The target was a Holliday junction resolvase from Bacillales, one of the enzymes that cut four-way DNA junctions. Its site combined a helical face with an adjoining stretch of strand and loop, and offered a mix of hydrophobic and charged side chains.

Target sequence: MNQIAFEIVGQPVAQGRPRAGKSFTGKTVLYDPAKSRDFKQYVKLVASQHKPQELIQGPIHLELTFYQPTPKKYQTRPKQELIAAGLLLPTTKPDVDNLAKGVKDGLFKVIWQDDSQVVSITVKKLYSMTPRVDVLISY

Starting binder, a 67-residue minibinder: QEEEEEEEDEKVKKFMLKILEKMEKKSKNPDNREILKAFRNFFKRQPNVKVAYRMFLQVLQILLQQQ

Predicted structure:
């Protein structure tokens, strides 16, 4: 089993709902919100440092841990101990599936050839004083 | 005391933003300029300067390795 592991530092951004707008010629087009697009470009940039010699062609197991910024009210020592023990977890937006979509879109054609190769995905949402995404790709 | 730290943090973040803007403008590769613009916008939205600093260092390392 081969593994690629890295972190994407910064507060993760979930995939937002595509928006409708007009092209220069007046044609209706769908586009990503700026925050989603910017984050995906950042994901691609970080992932480019871990690009395999050839894009992965076989089955992929993807594990993503999203670290949300710890709210000020939870930055006390007792709350930090609960967070470290996995007992105080983020239960507000963004949703883990939308978070995962943003990262997967950034890894597509950088790490693997086709999203259909992802045969399993594990996604967690936690708090941290260092917001980030921990990415583990097993193939 | 907290107000003074917040003012210093904001100055540090503005300095990093100026560096990113200069790198964006100096880049001759249009793909790199687009990536740097996206990163600068994402970086600007990070409220915690310590997190922003780590992001800045990560991107700087990537760009230096591309020389």
């Amino acid at each position: 089993m081969n593994q690629i592991a890295f972190e994407i530092v910064g507060q993760p951004v979930a995939q937002g709902r595509p928006r409708a707008g007009k092209s220069f010629t007046g044609k209706t087009v769908l586009y990503d919100p700026a925050k989603s697009r910017d984050f995906k470009q950042y994901v691609k940039l970080v992932a480019s440092q871990h690009k395999p010699q050839e894009l992965i062609q076989g089955p992929i197991h993807l594990e993503l841990t999203f670290y949300q910024p710890t709210p000020k009210k939870y930055q006390t020592r007792p709350k930090q101990e609960l967070i470290a023990a996995g007992l105080l977890l983020p239960t507000t937006k963004p949703d883990v599936d939308n978070l995962a979509k943003g990262v997967k879109d950034g890894l597509f054609k950088v790490i693997w050839q086709d999203d259909s190769q992802v045969v399993s995905i594990t996604v967690k949402k936690l708090y941290s004083m260092t917001p980030r995404v921990d990415v583990l790709i097993s193939y | 005391q907290e107000e003074e730290e917040e003012e210093e943090d904001e100055k540090v973040k503005k300095f990093m933003l100026k560096i990113l803007e200069k790198m964006e403008k100096k880049s001759k590769n249009p793909d790199n300029r687009e990536i740097l613009k996206a990163f600068r916008n994402f970086f600007k939205r990070q409220p915690n300067v310590k997190v922003a600093y780590r992001m800045f260092l990560q991107v700087l390392q990537i760009l230096l390795q591309q020389q």

The helical face ran from target A34 to Q49, with the strand and loop from E7 to Q11 and the loop from M129 to P131 alongside. The binder met this surface mainly with its second and third helices. All structures and outcomes were computed, not measured, with the effect of each swap inferred from a model of the complex. Each candidate was built on the best design so far, called the reference, and compared with it.

With A38G and I62L in place, the binder was predicted to underperform the starting design. Binder A38, on the second helix, had rested against target D38 and Q41, which glycine only grazed. On the third helix, leucine kept the isoleucine's contacts with target L45 and Q49 but missed V46. Thinner packing at either position, or glycine's weak preference for helices, could have outweighed the packing gained elsewhere.

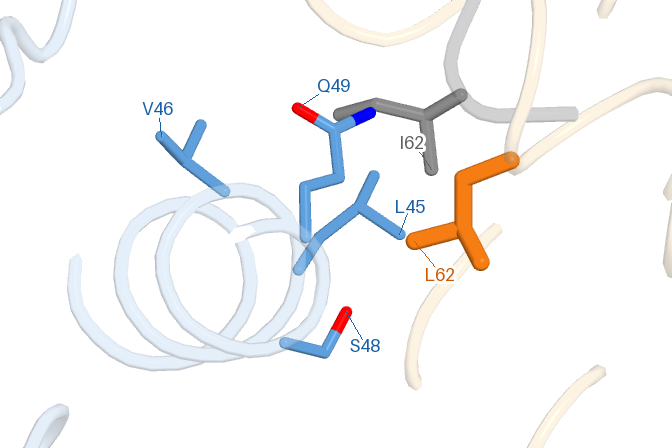
Binder swap I62L near target L45, V46 and Q49, with the old side chain gray, the new one orange and target residues blue. Each close-up shows one of several predicted models, with close polar atoms joined by dashes; the discussion ignores those that don't recur across predictions.

As for A38K and V59Q, the binder ended up with far worse predicted binding. No reliable bound arrangement emerged, so new contacts could not be read. A long lysine had replaced the methyl group facing target D38 and Q41, and a polar amide had replaced the third-helix valine against target Y42 and L45. Crowding and buried polarity were both plausible causes.

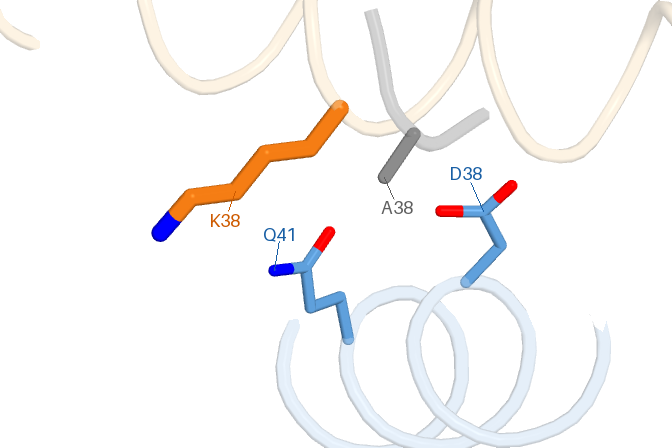
Binder swap A38K with target D38 and Q41.

Were the binder to take on D31E and I35L, the modelled result would be an improvement in binding. On the second helix, aspartate had found no lasting partner, whereas glutamate, one methylene longer, formed a salt bridge with target K44. Isoleucine had lain against target L45, and leucine extended that contact to Q41 and K44. Binder R54 also gained a hydrogen bond to target T130. The two swaps seemed to engage the lysine in complementary ways, by its charge and by its hydrocarbon stem, though their shares could not be separated. This candidate became the reference.

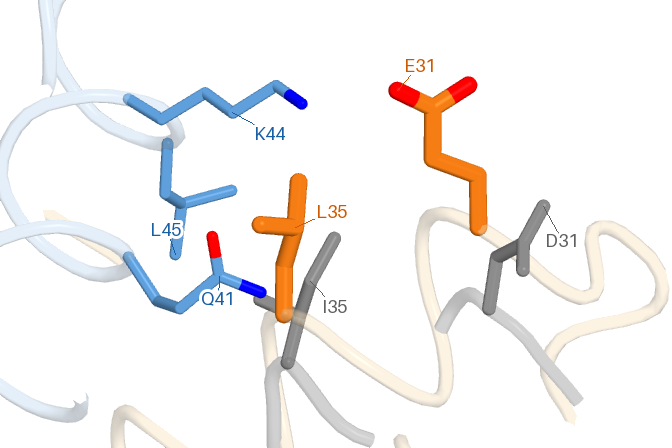
Binder swaps I35L and D31E with target Q41, K44 and L45.

With F39E and M55Y in place, the binder appeared in the model to bind less well than the reference. Glutamate still lay against target Y42, but put a charge where the second helix had offered an aromatic ring. On the third helix, tyrosine left the methionine's place against target V9 and G10 for Y42. Binder L35 also lost target K44 and L45, suggesting a disturbance that spread along the interface.

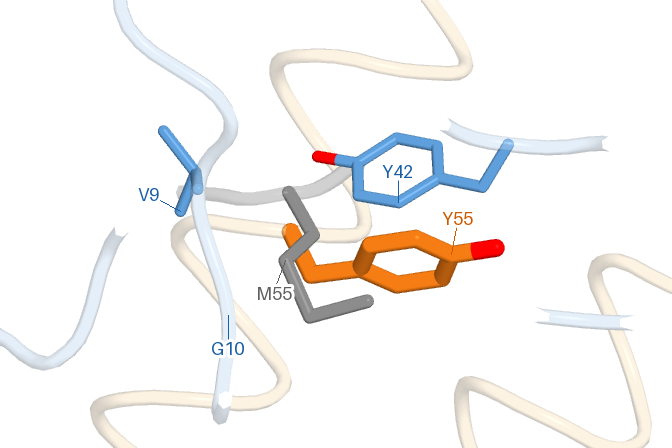
Binder swap M55Y with target V9, G10 and Y42.

As for E31N and V59I, the binder ended up weaker in the prediction. Neutral, shorter asparagine gave up the salt bridge to target K44, and binder L35 slipped off that lysine too. Isoleucine at 59, although larger than valine, retained target L45 but not Y42. The lost charge pair was a likely contributor.

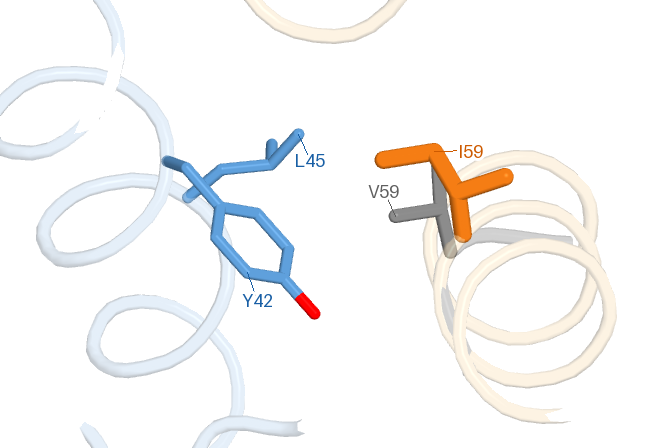
Binder swap V59I with target Y42 and L45.

Were the binder to take on Q46E, the expected result would be stronger binding. The contacts did not explain this. In the loop between the second and third helices, glutamine had formed a hydrogen bond with the backbone of target Q11, while glutamate merely brushed G10 and Q11. The swap was carried into the new reference.

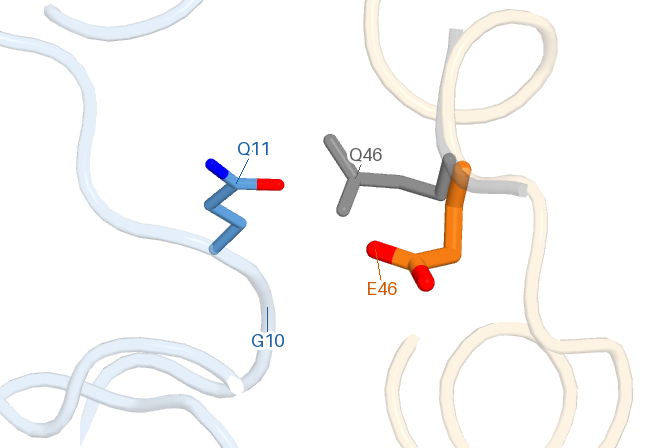
Binder swap Q46E with target G10 and Q11.

With R54I and I62T in place, the binder was computed to fall short of the reference. Arginine on the third helix had paired with target E7 and rested on T130, whereas isoleucine lay against V9. Threonine at 62 kept target L45 and Q49 and added a hydrogen bond to the latter, but lost V46. That bond was apparently too little return for the combined loss of a salt bridge and hydrophobic packing.

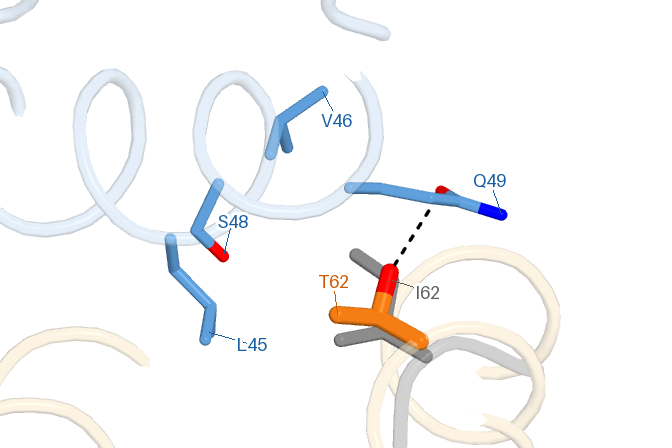
Binder swap I62T with target L45, V46 and Q49.

As for A38V and N41R, the binder ended up with much poorer modelled binding. Locally the changes looked benign: valine still met target D38 and Q41, and arginine turned the asparagine's glancing contact with D38 into a salt bridge. Farther back along the second helix, however, binder E31 and L35 both let go of target K44.

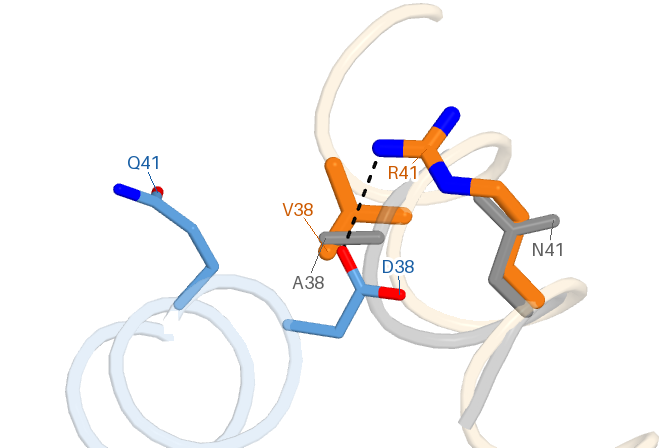
Binder swaps A38V and N41R with target D38 and Q41.

Were the binder to take on F42Y and E46I, the predicted result would be a loss of binding. Tyrosine, on the second helix, kept the phenylalanine's packing against target F39 and Y42, also touched V13, and formed a hydrogen bond with the backbone of Q11. Isoleucine in the loop only skimmed Q11. Binder L35 lost target K44, but the contacts at the swapped positions offered little explanation.

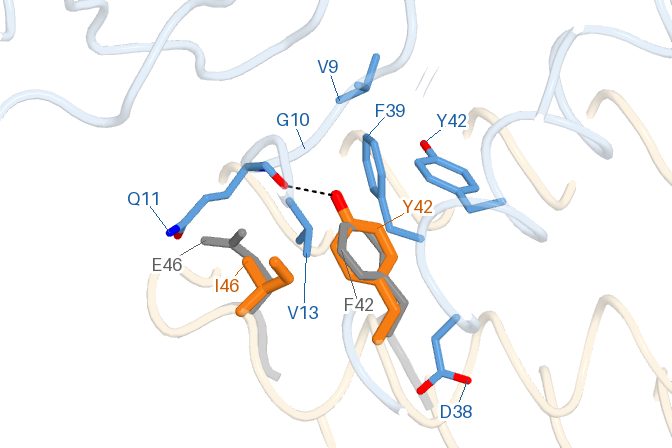
Binder swaps F42Y and E46I with target Q11, V13, F39 and Y42.

With R45N and E46S in place, the binder was predicted to lag far behind the reference. Arginine, near the end of the second helix, had lain along target K35 and formed a salt bridge with D38. Short, neutral asparagine lost the bridge and hardly reached K35, while serine had no consistent partner. Losing the arginine's reach and charge probably mattered, but the favorable loop glutamate had gone as well.

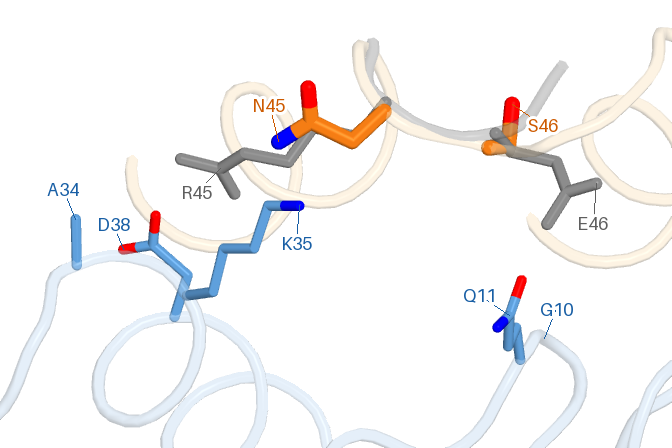
Binder swaps R45N and E46S with target G10, Q11, K35 and D38.

As for V51T and Q66N, the binder ended up binding about as well as before in the model. At the start of the third helix, threonine loosened the valine's packing on target P131. At the far end, asparagine made a hydrogen bond to target Q49, which glutamine had only grazed. These peripheral changes were either minor or offsetting, and neither was kept.

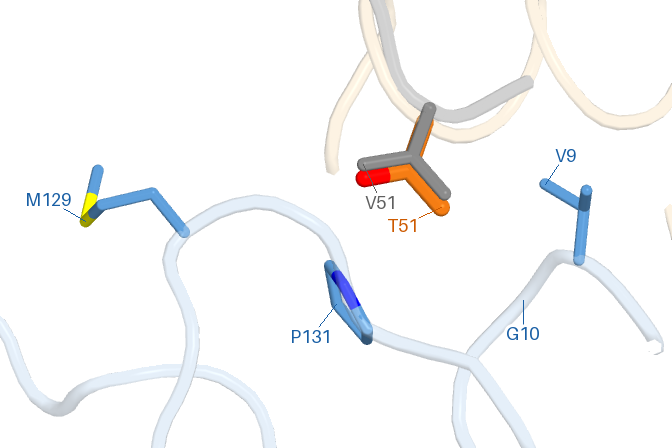
Binder swap V51T with target V9, G10 and P131.

Were the binder to take on E31H and R45M, the computed result would be weaker binding. Histidine found no stable partner in place of the glutamate's salt bridge to target K44, and binder L35 lost that lysine too. Methionine preserved the arginine's packing along target K35 but could not pair with D38. Keeping a long side chain at 45 was apparently not enough when both charge pairs were removed.

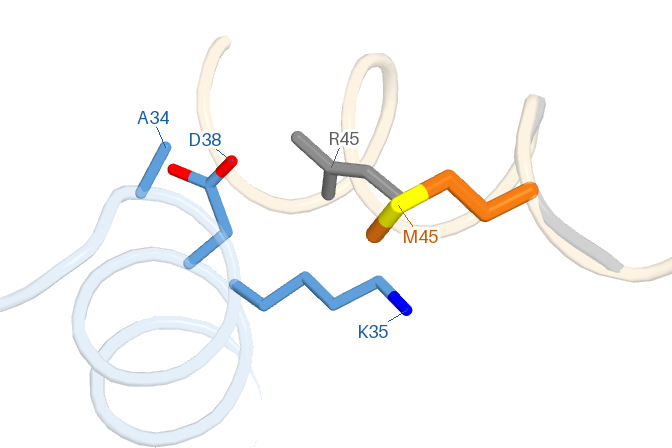
Binder swap R45M with target K35 and D38.

With L36T and E46D in place, the binder appeared in the prediction to bind far less well than the reference. Leucine on the second helix had only brushed target L45, and threonine had no lasting contact. Aspartate kept the loop's charge and a faint touch on target Q11, while binder A38 lost target D38. These small shifts hardly accounted for so large a drop, though replacing the leucine might have unsettled the binder's own fold.

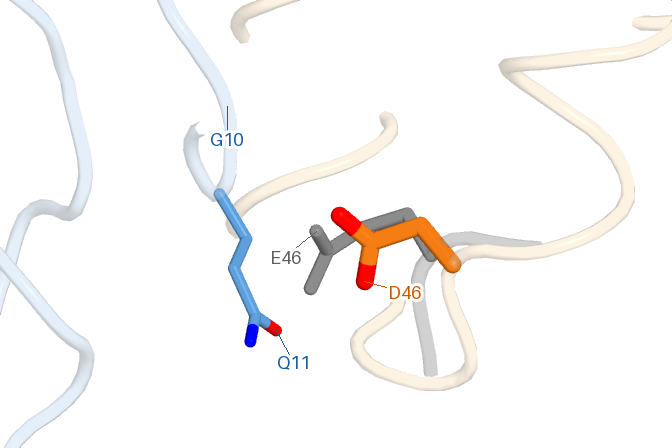
Binder swap E46D with target G10 and Q11.

As for A38V alone, the binder ended up with far weaker predicted binding. Valine kept the alanine's contact with target Q41 but not D38. Binder E31 lost its salt bridge to target K44, and L35 came away from both Q41 and K44. This isolated the valine as sufficient for a large loss. Its branched side chain, bulkier than alanine and less suited to a helix, probably kept this end of the second helix from seating closely.

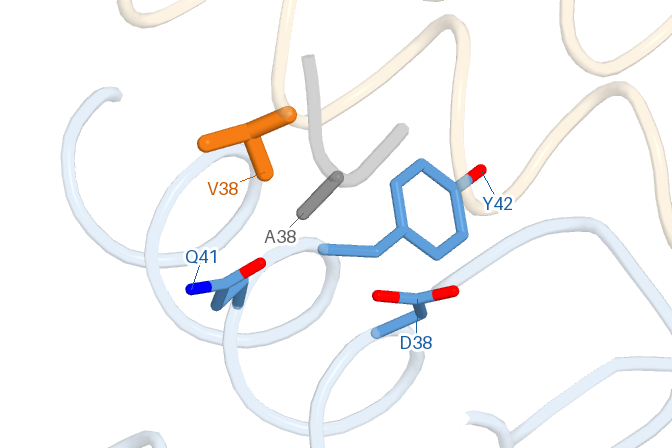
Binder swap A38V with target D38, Q41 and Y42.

Were the binder to take on A38V and Q65K, the modelled result would be a steep loss of binding. Valine touched both target D38 and Q41, yet binder E31 and L35 shed the same contacts as with valine alone. Near the end of the third helix, lysine gave up the glutamine's slight contact with target Q49 and offered no evident compensation.

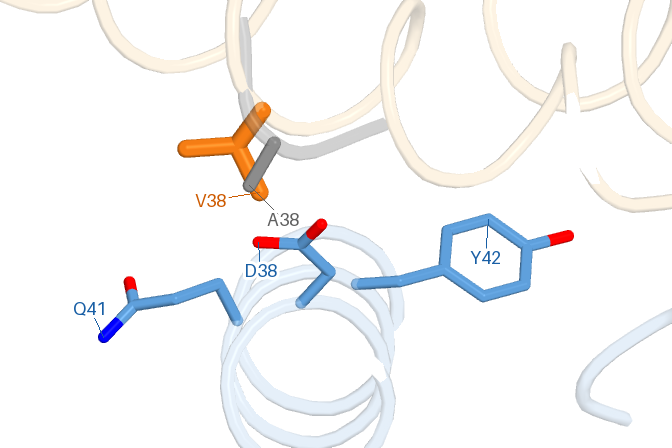
Binder swap A38V with target D38, Q41 and Y42.

With F42M and R54L in place, the binder was predicted to outbind the reference. Methionine retained the phenylalanine's packing on target F39 and Y42 and added D38, perhaps because a flexible chain fitted the helical face more closely than a rigid ring. Leucine surrendered the salt bridge to target E7 and only skimmed V9 and T130. Elsewhere, binder Q58 gained target V9 and binder V59 lost target Y42. Neither swap could be credited alone, but the E7 bridge was dispensable in this combination. Both swaps entered the reference.

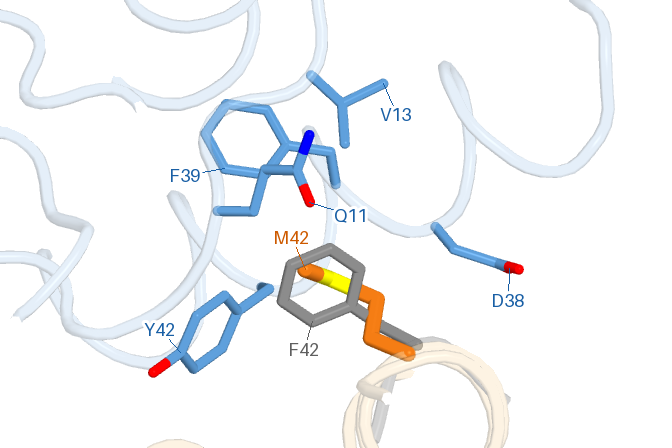
Binder swap F42M with target D38, F39 and Y42.

As for M55Y and I62V, the binder ended up far worse in computed binding, with no dependable bound arrangement. Methionine had covered target V9 and G10, and isoleucine had spanned L45, V46 and Q49. A bulky ring at the first position and a shorter chain at the second may have spoiled the fit of the third helix, though there were no new contacts to confirm it.

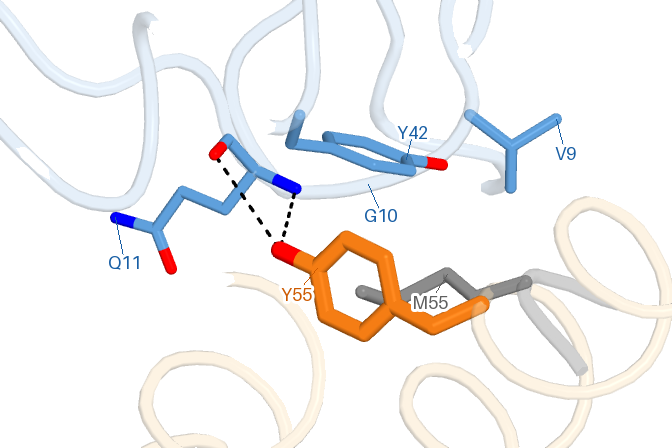
Binder swap M55Y with target V9, G10 and Y42.

Were the binder to take on A38V in this newer reference, the expected result would be a large loss of binding. Valine kept target D38 but lost Q41, and binder L35 again parted from target Q41 and K44. The changes at binder positions 42 and 54 had apparently made no more room for it.

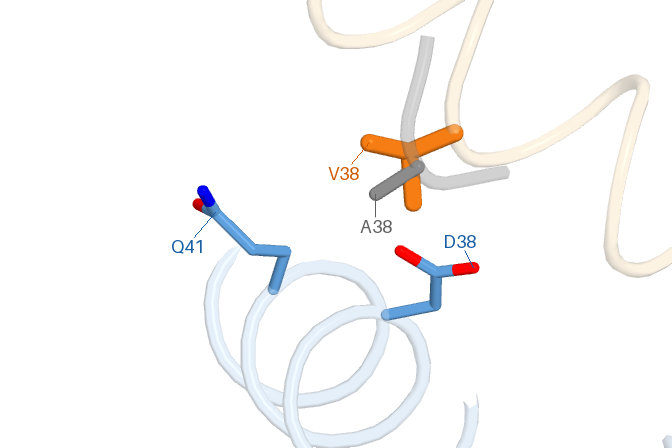
Binder swap A38V with target D38 and Q41.

The best design overall carried D31E, I35L, F42M, Q46E and R54L. It was predicted to bind far better than the starting design, with a confidently modelled interface.

Final sequence: QEEEEEEEDEKVKKFMLKILEKMEKKSKNPENRELLKAFRNMFKREPNVKVAYLMFLQVLQILLQQQ

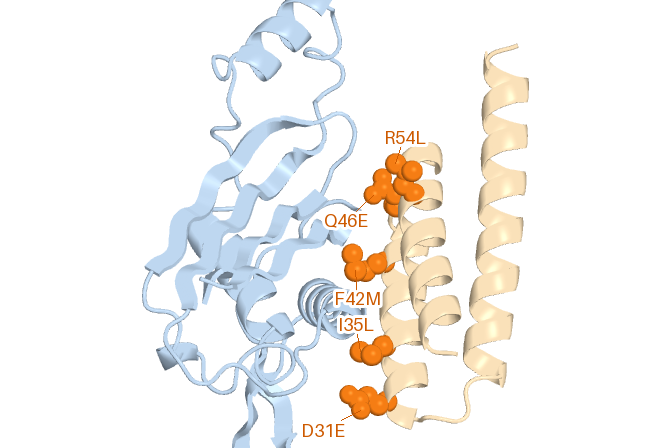
The final complex, with the target pale blue, the binder pale orange and the side chains changed from the start shown as orange spheres.

On the binder's second helix, the predictions favored a small side chain flanked by longer ones. The clearest requirement was alanine at 38, facing target D38 and Q41: valine was costly even alone, and candidates with glycine or lysine also fell behind. Around it, binder L35, F39 and M42 supplied hydrophobic cover from target F39 to L45. Long charged side chains secured the two ends, binder E31 pairing with target K44 and binder R45 with target D38, while binder E34 formed a hydrogen bond with target Q41. In the following loop, glutamate was favored at 46 for reasons the contacts left open.

On the third helix, the predictions favored keeping binder M55 against target V9 and G10, binder V59 against target L45, and binder I62 across target L45, V46 and Q49, although these were only ever changed in pairs with other swaps. Binder Q58, never varied, made hydrogen bonds to the target's backbone at E7 and V9 and to its Y42. Toward the ends of this helix, binder V51 rested on target P131, binder Q65 bonded to target Q49, and position 54 could do without its charge.

The predictions argued against added bulk at binder position 38, tyrosine at 55, smaller side chains at 62 and loss of the charges at 31 and 45. A new hydrogen bond or salt bridge was not in itself a sign of progress, especially when the second helix lost its hold on target K44.